# Reshaping a minibinder for an LmbE family protein

The target is an LmbE family protein from Bacteria, and the binder is a 63-residue minibinder.

Target sequence: MLPPDCELHHNLQSVTKTVEIIRQAQPDIIITHSPSDYMPDHVITSQVVFDASFHATLPNFSAGGRPTSLIPPIYYMDTLAGVEFLPEEYVDITETMETKRQMLLCHQSQYQWLKEHDNIDTVEFIEIMARMRGLQCGVKYAEAFKRCKVWGRNPIRRLLP

Starting binder sequence: DDDDDRRIRIVIIAGDEDDVVVVDIDDDGDVDVRVLGGDAAAALDALSALLSRAKRFRFTFVS

Here is the predicted structure of the unmutated complex.
């Protein structure tokens, strides 16, 4: 199944909706999925966000909200299982890992469905990923990120907290 | 009183408009998390690095 024209054009509706989200938020930083992710919906999301972050600056792009004054920097989150992701920044999450577990458990109709139907424990999966990234950078648990590096979007200073 | 010049806003967009989280981090260590949409699991997954600086968290689920 390839509706390639649908994915490439349009999602004009989804680009427009994403522009509106970005304009309403007026963010300093956008975090989204990596374009090197192997899941197609993550790749599509990365492409939509990349396009929308540029179009959000354009007053003549037909979408609601006030244009942003700059293209916000984009950071990419790690891929599922870390596949095809070369980390550039690690954030030590050792002290917040329990909070992450509780957020996933508290909000997860998806957690229970995946555990029962696909034999995937998303909490265990995320803990293993965080331990692996922690091992790579010398802490117990970490998360990894990389920056979107294209012309006009490479800030000199660190922008993640 | 809050100073918007000292607040960092991060938007996490992990899908369509149902998988979006807006995070405001102020210089006092307060983190306000607004979950936009009914299925923000992937966006919430990205939050823990942002929470590492937080002294307090507030969550709002926008329906």
């Amino acid at each position: 199944m390839l509706p390639p024209d649908c994915e490439l054009h349009h999602n004009l509706q989804s680009v427009t909706k994403t522009v509106e989200i970005i304009r309403q938020a007026q963010p300093d930083i956008i975090i989204t999925h990596s374009p090197s992710d192997y899941m197609p919906d993550h790749v599509i999301t990365s492409q939509v966000v990349f396009d929308a972050s540029f179009h959000a600056t354009l007053p003549n792009f037909s979408a609601g909200g006030r244009p942003t004054s700059l293209i916000p920097p984009i950071y990419y989150m790690d891929t599922l299982a870390g596949v095809e992701f070369l980390p550039e920044e690690y954030v030590d999450i050792t002290e917040t890992m329990e909070t992450k577990r509780q957020m996933l458990l508290c909000h997860q109709s998806q957690y229970q469905w995946l555990k029962e139907h696909d034999n995937i424990d998303t909490v265990e999966f995320i803990e293993i990923m965080a331990r692996m990234r922690g091992l790579q950078c010398g802490v117990k648990y970490a998360e990894a990120f990389k920056r979107c590096k294209v012309w006009g979007r490479n800030p000199i200073r660190r922008l993640l907290p | 009183d809050d100073d918007d010049d000292r607040r960092i806003r991060i938007v996490i967009i992990a899908g369509d408009e149902d998988d979006v989280v807006v995070v405001d981090i102020d210089d006092d260590g307060d983190v306000d998390v607004r979950v936009l949409g009914g299925d923000a699991a992937a966006a919430l997954d990205a939050l823990s690095a942002l929470l590492s600086r937080a002294k307090r968290f507030r969550f709002t689920f926008v329906s």

Every structure and every binding outcome below was computed by a structure prediction model; none was measured, so whether any of these designs really binds is unknown.

## The start of helix 1 and the loop before it

Step 1. The starting design is the first parent. D45 sits near the start of the binder's helix 1. What does the mutation D45->P do?

Result: D45->P is predicted to bind better, and it becomes the parent. In the old design, D45 forms a salt bridge with target K100 and a backbone H-bond to the same residue. P45 gives up both and packs on target M77 instead. Nearby, binder A49 loses its backbone H-bond to target E143 but now packs on that residue. A likely reason is that nonpolar proline suits the nonpolar side chain of M77.

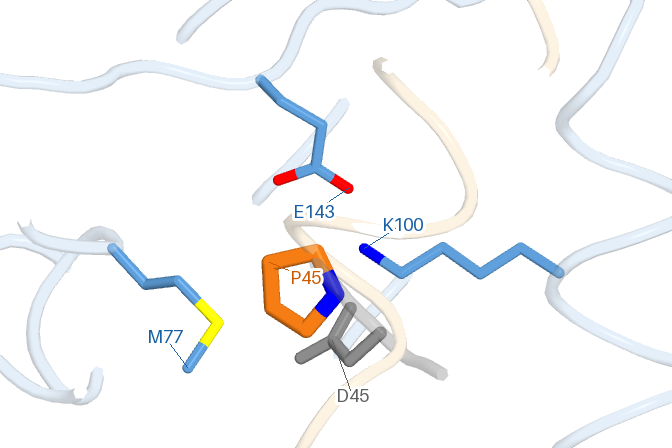
Close-up of D45->P, with the old binder laid onto the new pose: old side chain gray, new one orange, and target residues M77, K100 and E143 blue. The close-ups each come from a single predicted structure, whose polar contacts are dashed; a bond that most other predictions lack is treated as absent in the text.

Step 2. D39 lies in the loop that leads into helix 1. What if this small acid becomes a large aromatic residue, D39->Y?

Result: D39->Y leaves the predicted binding about the same, so the parent stays. Both D39 and Y39 pack on target H107. Elsewhere the contacts reshuffle: binder G15 gains backbone H-bonds to target H33 and T45, while binder I12 loses its packing on target I31. The unchanged contact with H107 fits the flat outcome.

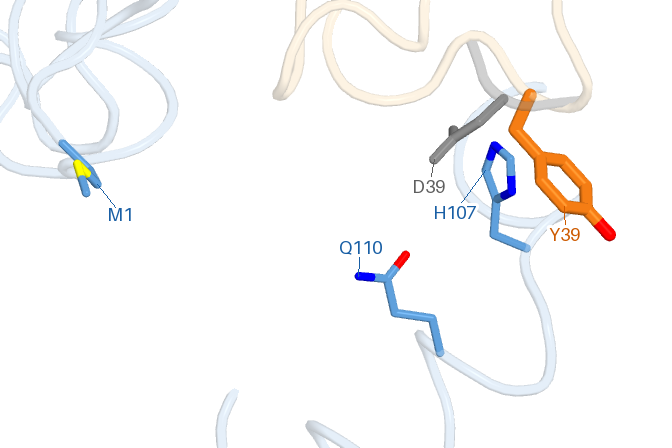
Close-up of D39->Y, with target residues M1, H107 and Q110.

Step 3. A46 follows P45 on helix 1. How does the parent respond to a much larger side chain here, A46->Y?

Result: A46->Y is computed to be unfavorable, and the parent is kept. A46 packs on target I31 and M77, whereas Y46 keeps only M77. Binder V11 also loses its packing on target A25 and I30, although G15 and E17 gain backbone H-bonds. The probable cause is size: tyrosine is far bulkier than alanine and may not fit as closely against I31.

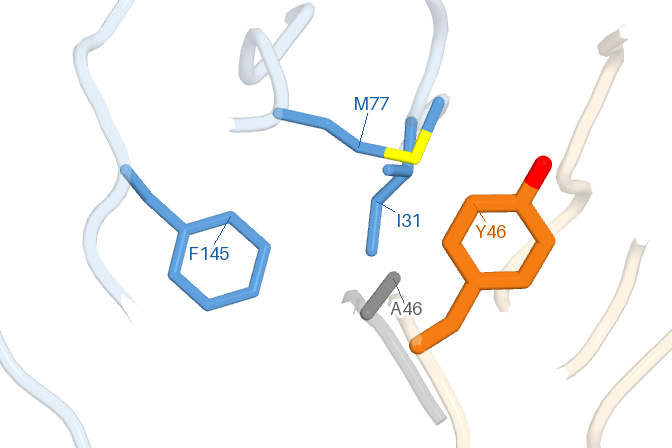
Close-up of A46->Y, with target residues I31, M77 and F145.

Step 4. Four mutations now go into the parent together: E17->K in the loop after strand 1, and A46->L, A49->L and S52->E along helix 1. What is their joint effect?

Result: the modelled interaction gets much weaker, and the parent is kept. K17 packs on target S14, T45 and V48, where E17 made almost no contact. On the helix, however, L46 loses target M77, L49 keeps V91 but loses E143 and F145, and E52 loses both the H-bond to the backbone of D92 and the packing on I93. The whole pose shifts. Larger side chains on the helix may crowd the interface, but the four mutations came together and none can be blamed alone.

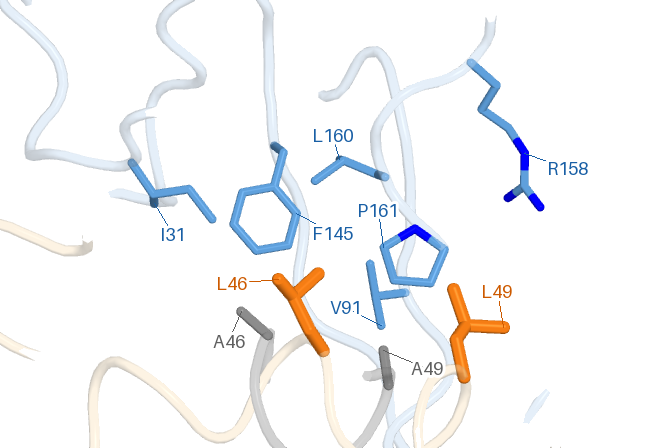
Close-up of A46->L and A49->L, with the old binder laid onto the new pose and target residues I31, V91, F145, R158, L160 and P161.

## The loop after helix 1, and strand 1

Step 5. R53 sits in the loop just after helix 1. What happens when its charge is reversed, R53->E?

Result: R53->E makes no clear difference to the predicted binding, and the parent is unchanged. R53 only grazes target V91, and E53 has no steady contact with the target. With so little touching the target to begin with, there is little to lose.

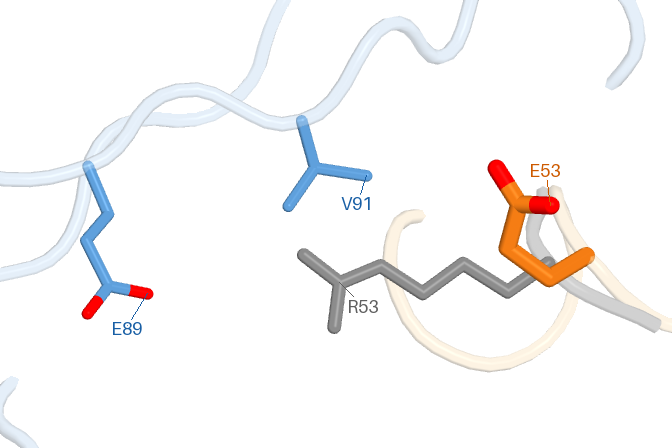
Close-up of R53->E, with target residues E89 and V91.

Step 6. I13 lies on strand 1. Does trimming it slightly, I13->V, matter?

Result: I13->V is about as likely to bind as the parent, by the model, and the parent stays. V13 keeps its packing on target V49 and its backbone H-bonds to I31 and T32, but gives up target I22. Binder V11 also loses A25 and I30. Valine is nonpolar like isoleucine, only smaller, which may be why the change is tolerated.

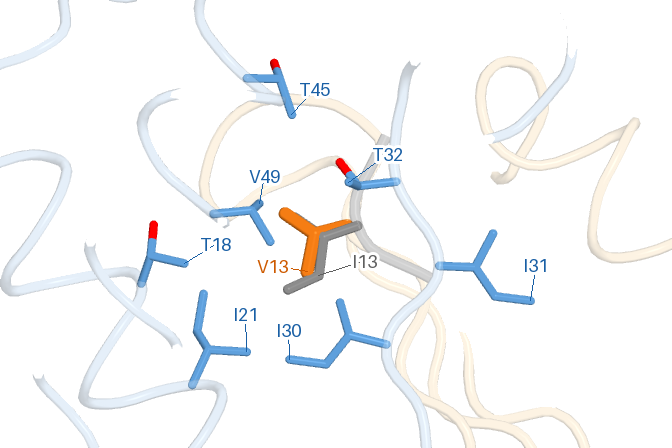
Close-up of I13->V, with target residues T18, I21, I30, I31, T32, T45 and V49.

Step 7. I10 is also on strand 1. What if this nonpolar residue becomes a smaller, more polar one, I10->T?

Result: I10->T is predicted to boost binding, and it joins D45->P in the new parent. I10 and T10 both pack on target I29 and I31, and the only listed change is that binder I8 loses its packing on target D28. These contacts do not explain the gain.

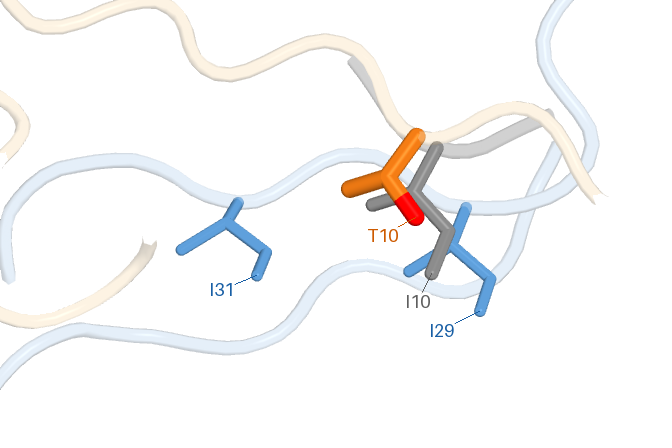
Close-up of I10->T, with target residues I29 and I31.

## Strands 3 and 1, and the loops beside strand 1

Step 8. V33 is on strand 3. Does one more carbon there, V33->I, change anything?

Result: V33->I leaves the computed binding essentially level, so the parent stays. Neither V33 nor I33 has a steady contact with the target, which fits the lack of effect.

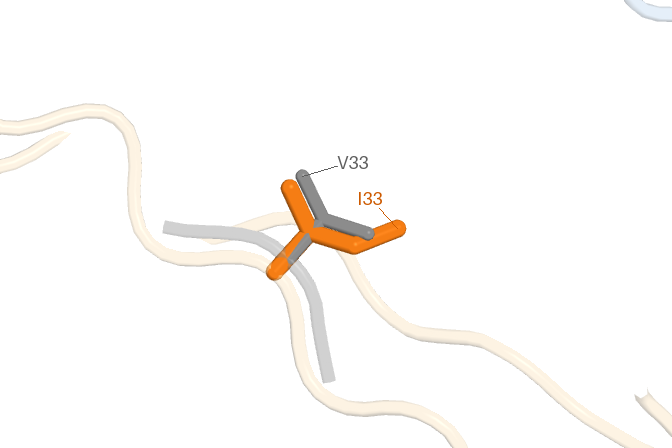
Close-up of V33->I; no target residue is close enough to be drawn.

Step 9. Four mutations are made together: V11->L on strand 1, D16->G and E17->L in the loop after it, and R53->K in the loop after helix 1. How does the set compare with the parent?

Result: the set is more likely to bind, by the model, and all four mutations are carried forward. V11 packs on target P27, while L11 reaches I21, I22, A25 and P27 and keeps the backbone H-bonds with I29 and I31. G16 gains a backbone H-bond to target T45. L17 trades a salt bridge with target K17 for packing on T45 and V48 and a backbone H-bond to T45. K53 packs on target P161, as R53 did. The added nonpolar contact is a reasonable explanation, but the gain belongs to the set and not to any one member.

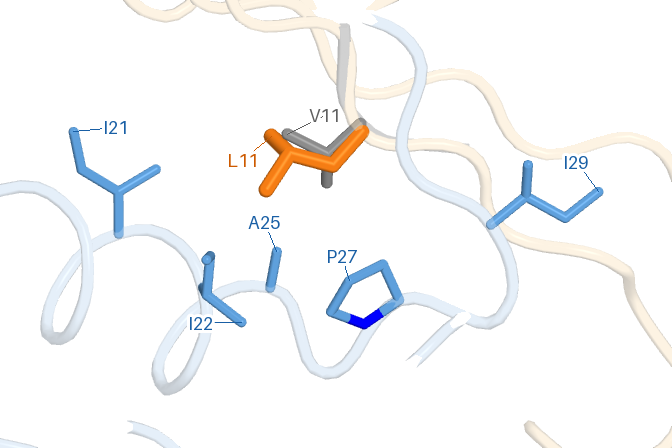
Close-up of V11->L, with target residues I21, I22, A25, P27 and I29.

Step 10. R7 lies in the loop before strand 1. What does R7->Y, a charged side chain exchanged for an aromatic one, do to this parent?

Result: R7->Y barely moves the prediction, and the parent is kept. Both R7 and Y7 make only marginal contact with target D28, so the position seems to have little influence.

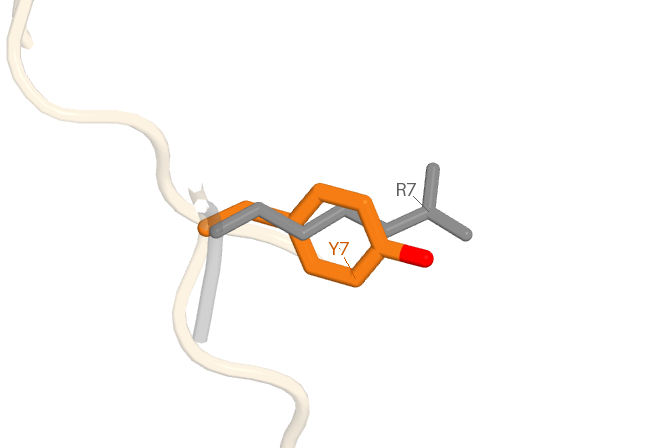
Close-up of R7->Y; no target residue is close enough to be drawn.

Step 11. Leucine and isoleucine contain the same atoms but branch differently. Does L11->I matter on strand 1?

Result: L11->I is predicted to bind worse, and the parent keeps L11. I11 packs on target I29 and I31, losing I21, I22, A25 and P27 along with the backbone H-bonds. Its neighbor R9 loses its H-bond to the backbone of A25, its packing on P27 and its backbone pairing with D28, while T10 picks up contacts with those same three residues. The different branching may suit this nonpolar patch less well.

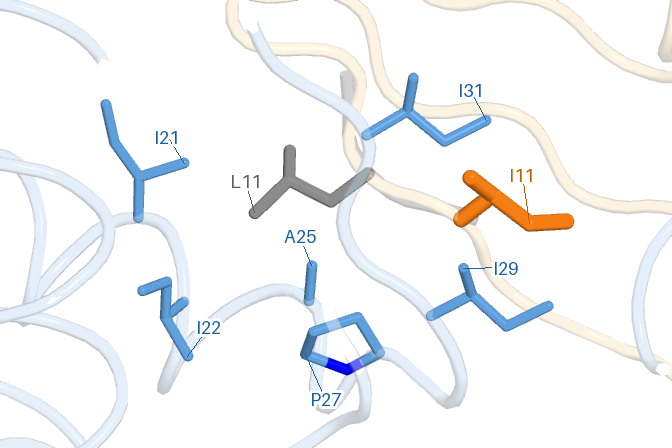
Close-up of L11->I, with target residues I21, I22, A25, P27, I29 and I31.

Step 12. I8 is near the start of strand 1. What if it becomes acidic, I8->E?

Result: I8->E is computed to be neutral, and the parent stays. E8 still packs on target I29 and adds D28, while binder L44 loses its packing on target K100. Because glutamate and D28 are both negatively charged, the extra contact may bring no benefit.

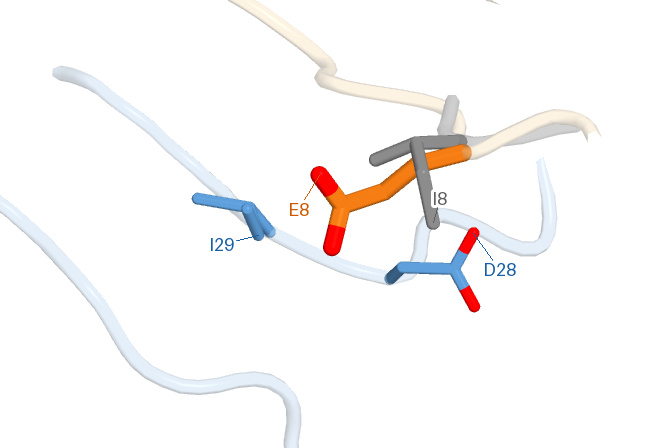
Close-up of I8->E, with target residues D28 and I29.

## Helix 1 and strand 1 together

Step 13. L44 comes just before P45 on helix 1. Can this position take a proline too, L44->P?

Result: L44->P is predicted to diminish binding, and the parent is kept. L44 packs on target K100, M103 and L104, and P44 has no steady contact with any of them. Binder A46 gains target F145, but A49 loses E143. The smaller proline probably cannot replace leucine's nonpolar contact.

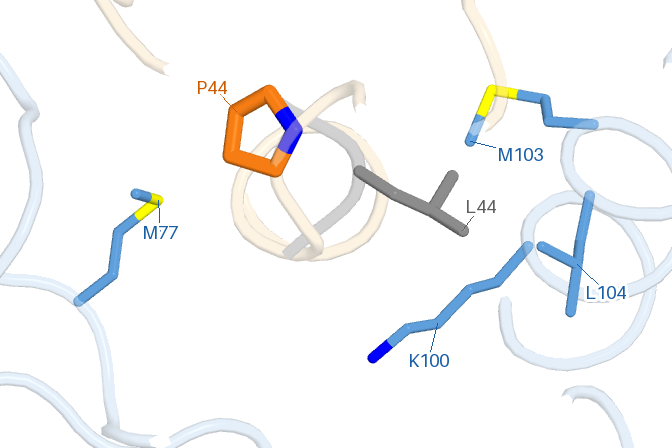
Close-up of L44->P, with target residues M77, K100, M103 and L104.

Step 14. What happens when L11 on strand 1 becomes long and positively charged, L11->R?

Result: the modelled interaction gets much weaker, and the parent keeps L11. R11 takes over contacts that R9 makes in the parent, including the H-bond to the backbone of target A25 and the pairing with D28, and R9 loses them. L11's packing on target I21 and I22 is gone. A charged side chain is likely a poor substitute for leucine beside those nonpolar residues.

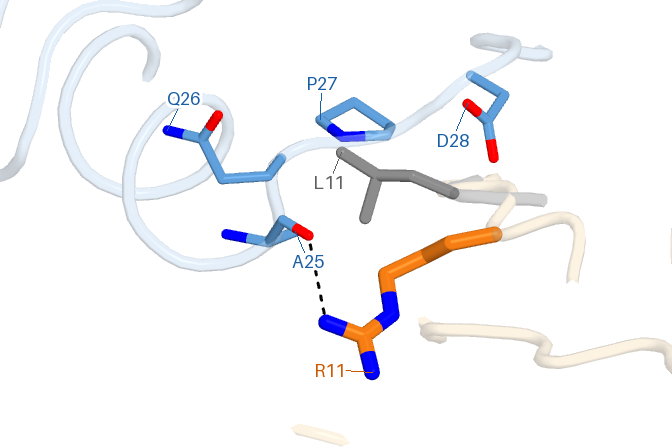
Close-up of L11->R, with the old binder laid onto the new pose and target residues A25, Q26, P27 and D28.

Step 15. Four mutations are combined: R9->F and L11->V on strand 1, G15->L in the loop after it, and L44->E on helix 1. How does the parent take them?

Result: the combination is less likely to bind, by the model, and the parent is kept. F9 packs on target D28, I29 and L159 but loses the H-bond to the backbone of A25. V11 loses I21, I22, A25 and P27. L15 keeps its backbone H-bond to H33 and adds M77, while E44 makes only faint contact with K100, M103 and E143. The pose shifts as well. Lost nonpolar contact may contribute, but the individual effects cannot be separated.

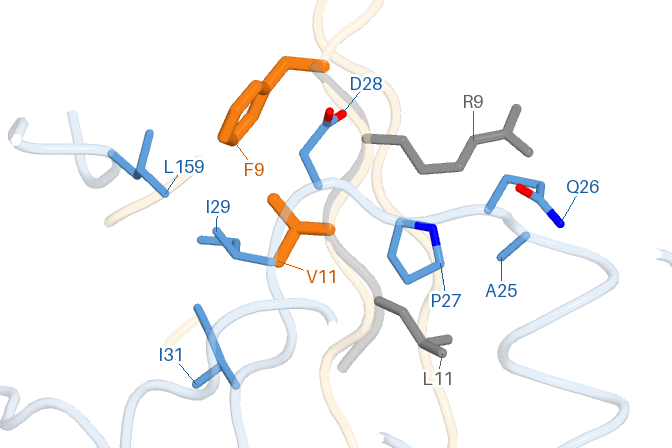
Close-up of R9->F and L11->V, with target residues A25, Q26, P27, D28, I29, I31 and L159.

Step 16. S48 is in the middle of helix 1. Is its hydroxyl group needed, or will S48->A do?

Result: S48->A is predicted to bind about equally well, so the parent stands. A48 loses the side-chain H-bond to target E143 but keeps its packing on I93 and K100 and gains a backbone H-bond to T96. The retained packing may be enough to hold the prediction steady.

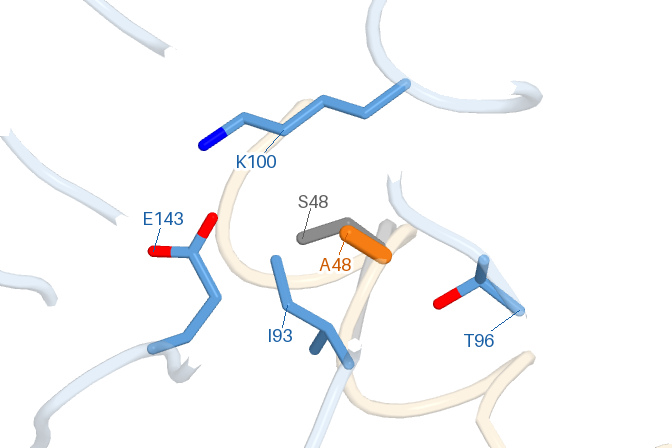
Close-up of S48->A, with target residues I93, T96, K100 and E143.

## The whole interface

The best design overall is the last parent, carrying D45->P, I10->T, V11->L, D16->G, E17->L and R53->K. It is predicted to bind far better than the starting design.

Final binder sequence: DDDDDRRIRTLIIAGGLDDVVVVDIDDDGDVDVRVLGGDAAAALPALSALLSKAKRFRFTFVS

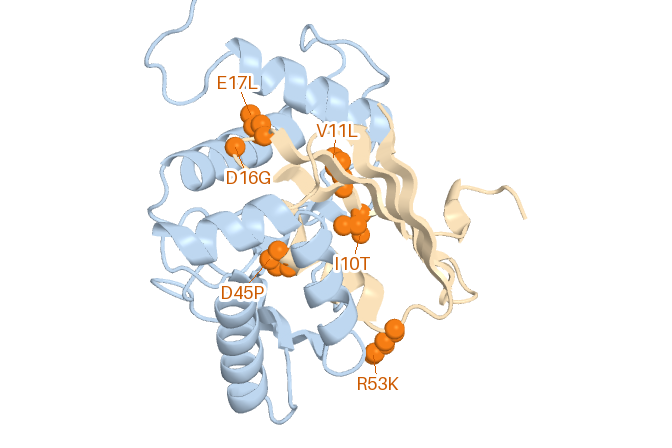
The whole final complex, target pale blue and binder pale orange, with the side chains that differ from the start as orange spheres.

## What this target wants from a binder

The predictions favor two binder elements working together: strand 1, paired with the target strand around I29 to I31, and one face of helix 1.

On strand 1, position 11 is the most demanding. Leucine is favored against target I21, I22, A25 and P27; isoleucine is worse and arginine far worse. Threonine is preferred to isoleucine at position 10, for reasons the contacts do not show. Position 13 accepts isoleucine or valine. R9 bonds to the backbone of A25 and is worth keeping, though its replacement was tried only within a set. In the following loop, G16 and L17 belong to a favorable set, but their separate value is unknown.

On helix 1, position 44 wants leucine against K100, M103 and L104, and position 45 prefers proline to aspartate, beside M77. Position 46 favors small alanine over tyrosine. Alanine at 49 also looks sensible, but leucine there was tried only in a set. Position 48 accepts serine or alanine.

The predictions advise against charge at position 11, bulk at 46 and proline at 44. Positions 7, 8, 33 and 39 tolerated the single mutations tried, as did 53 in an earlier parent, so they appear to offer less leverage.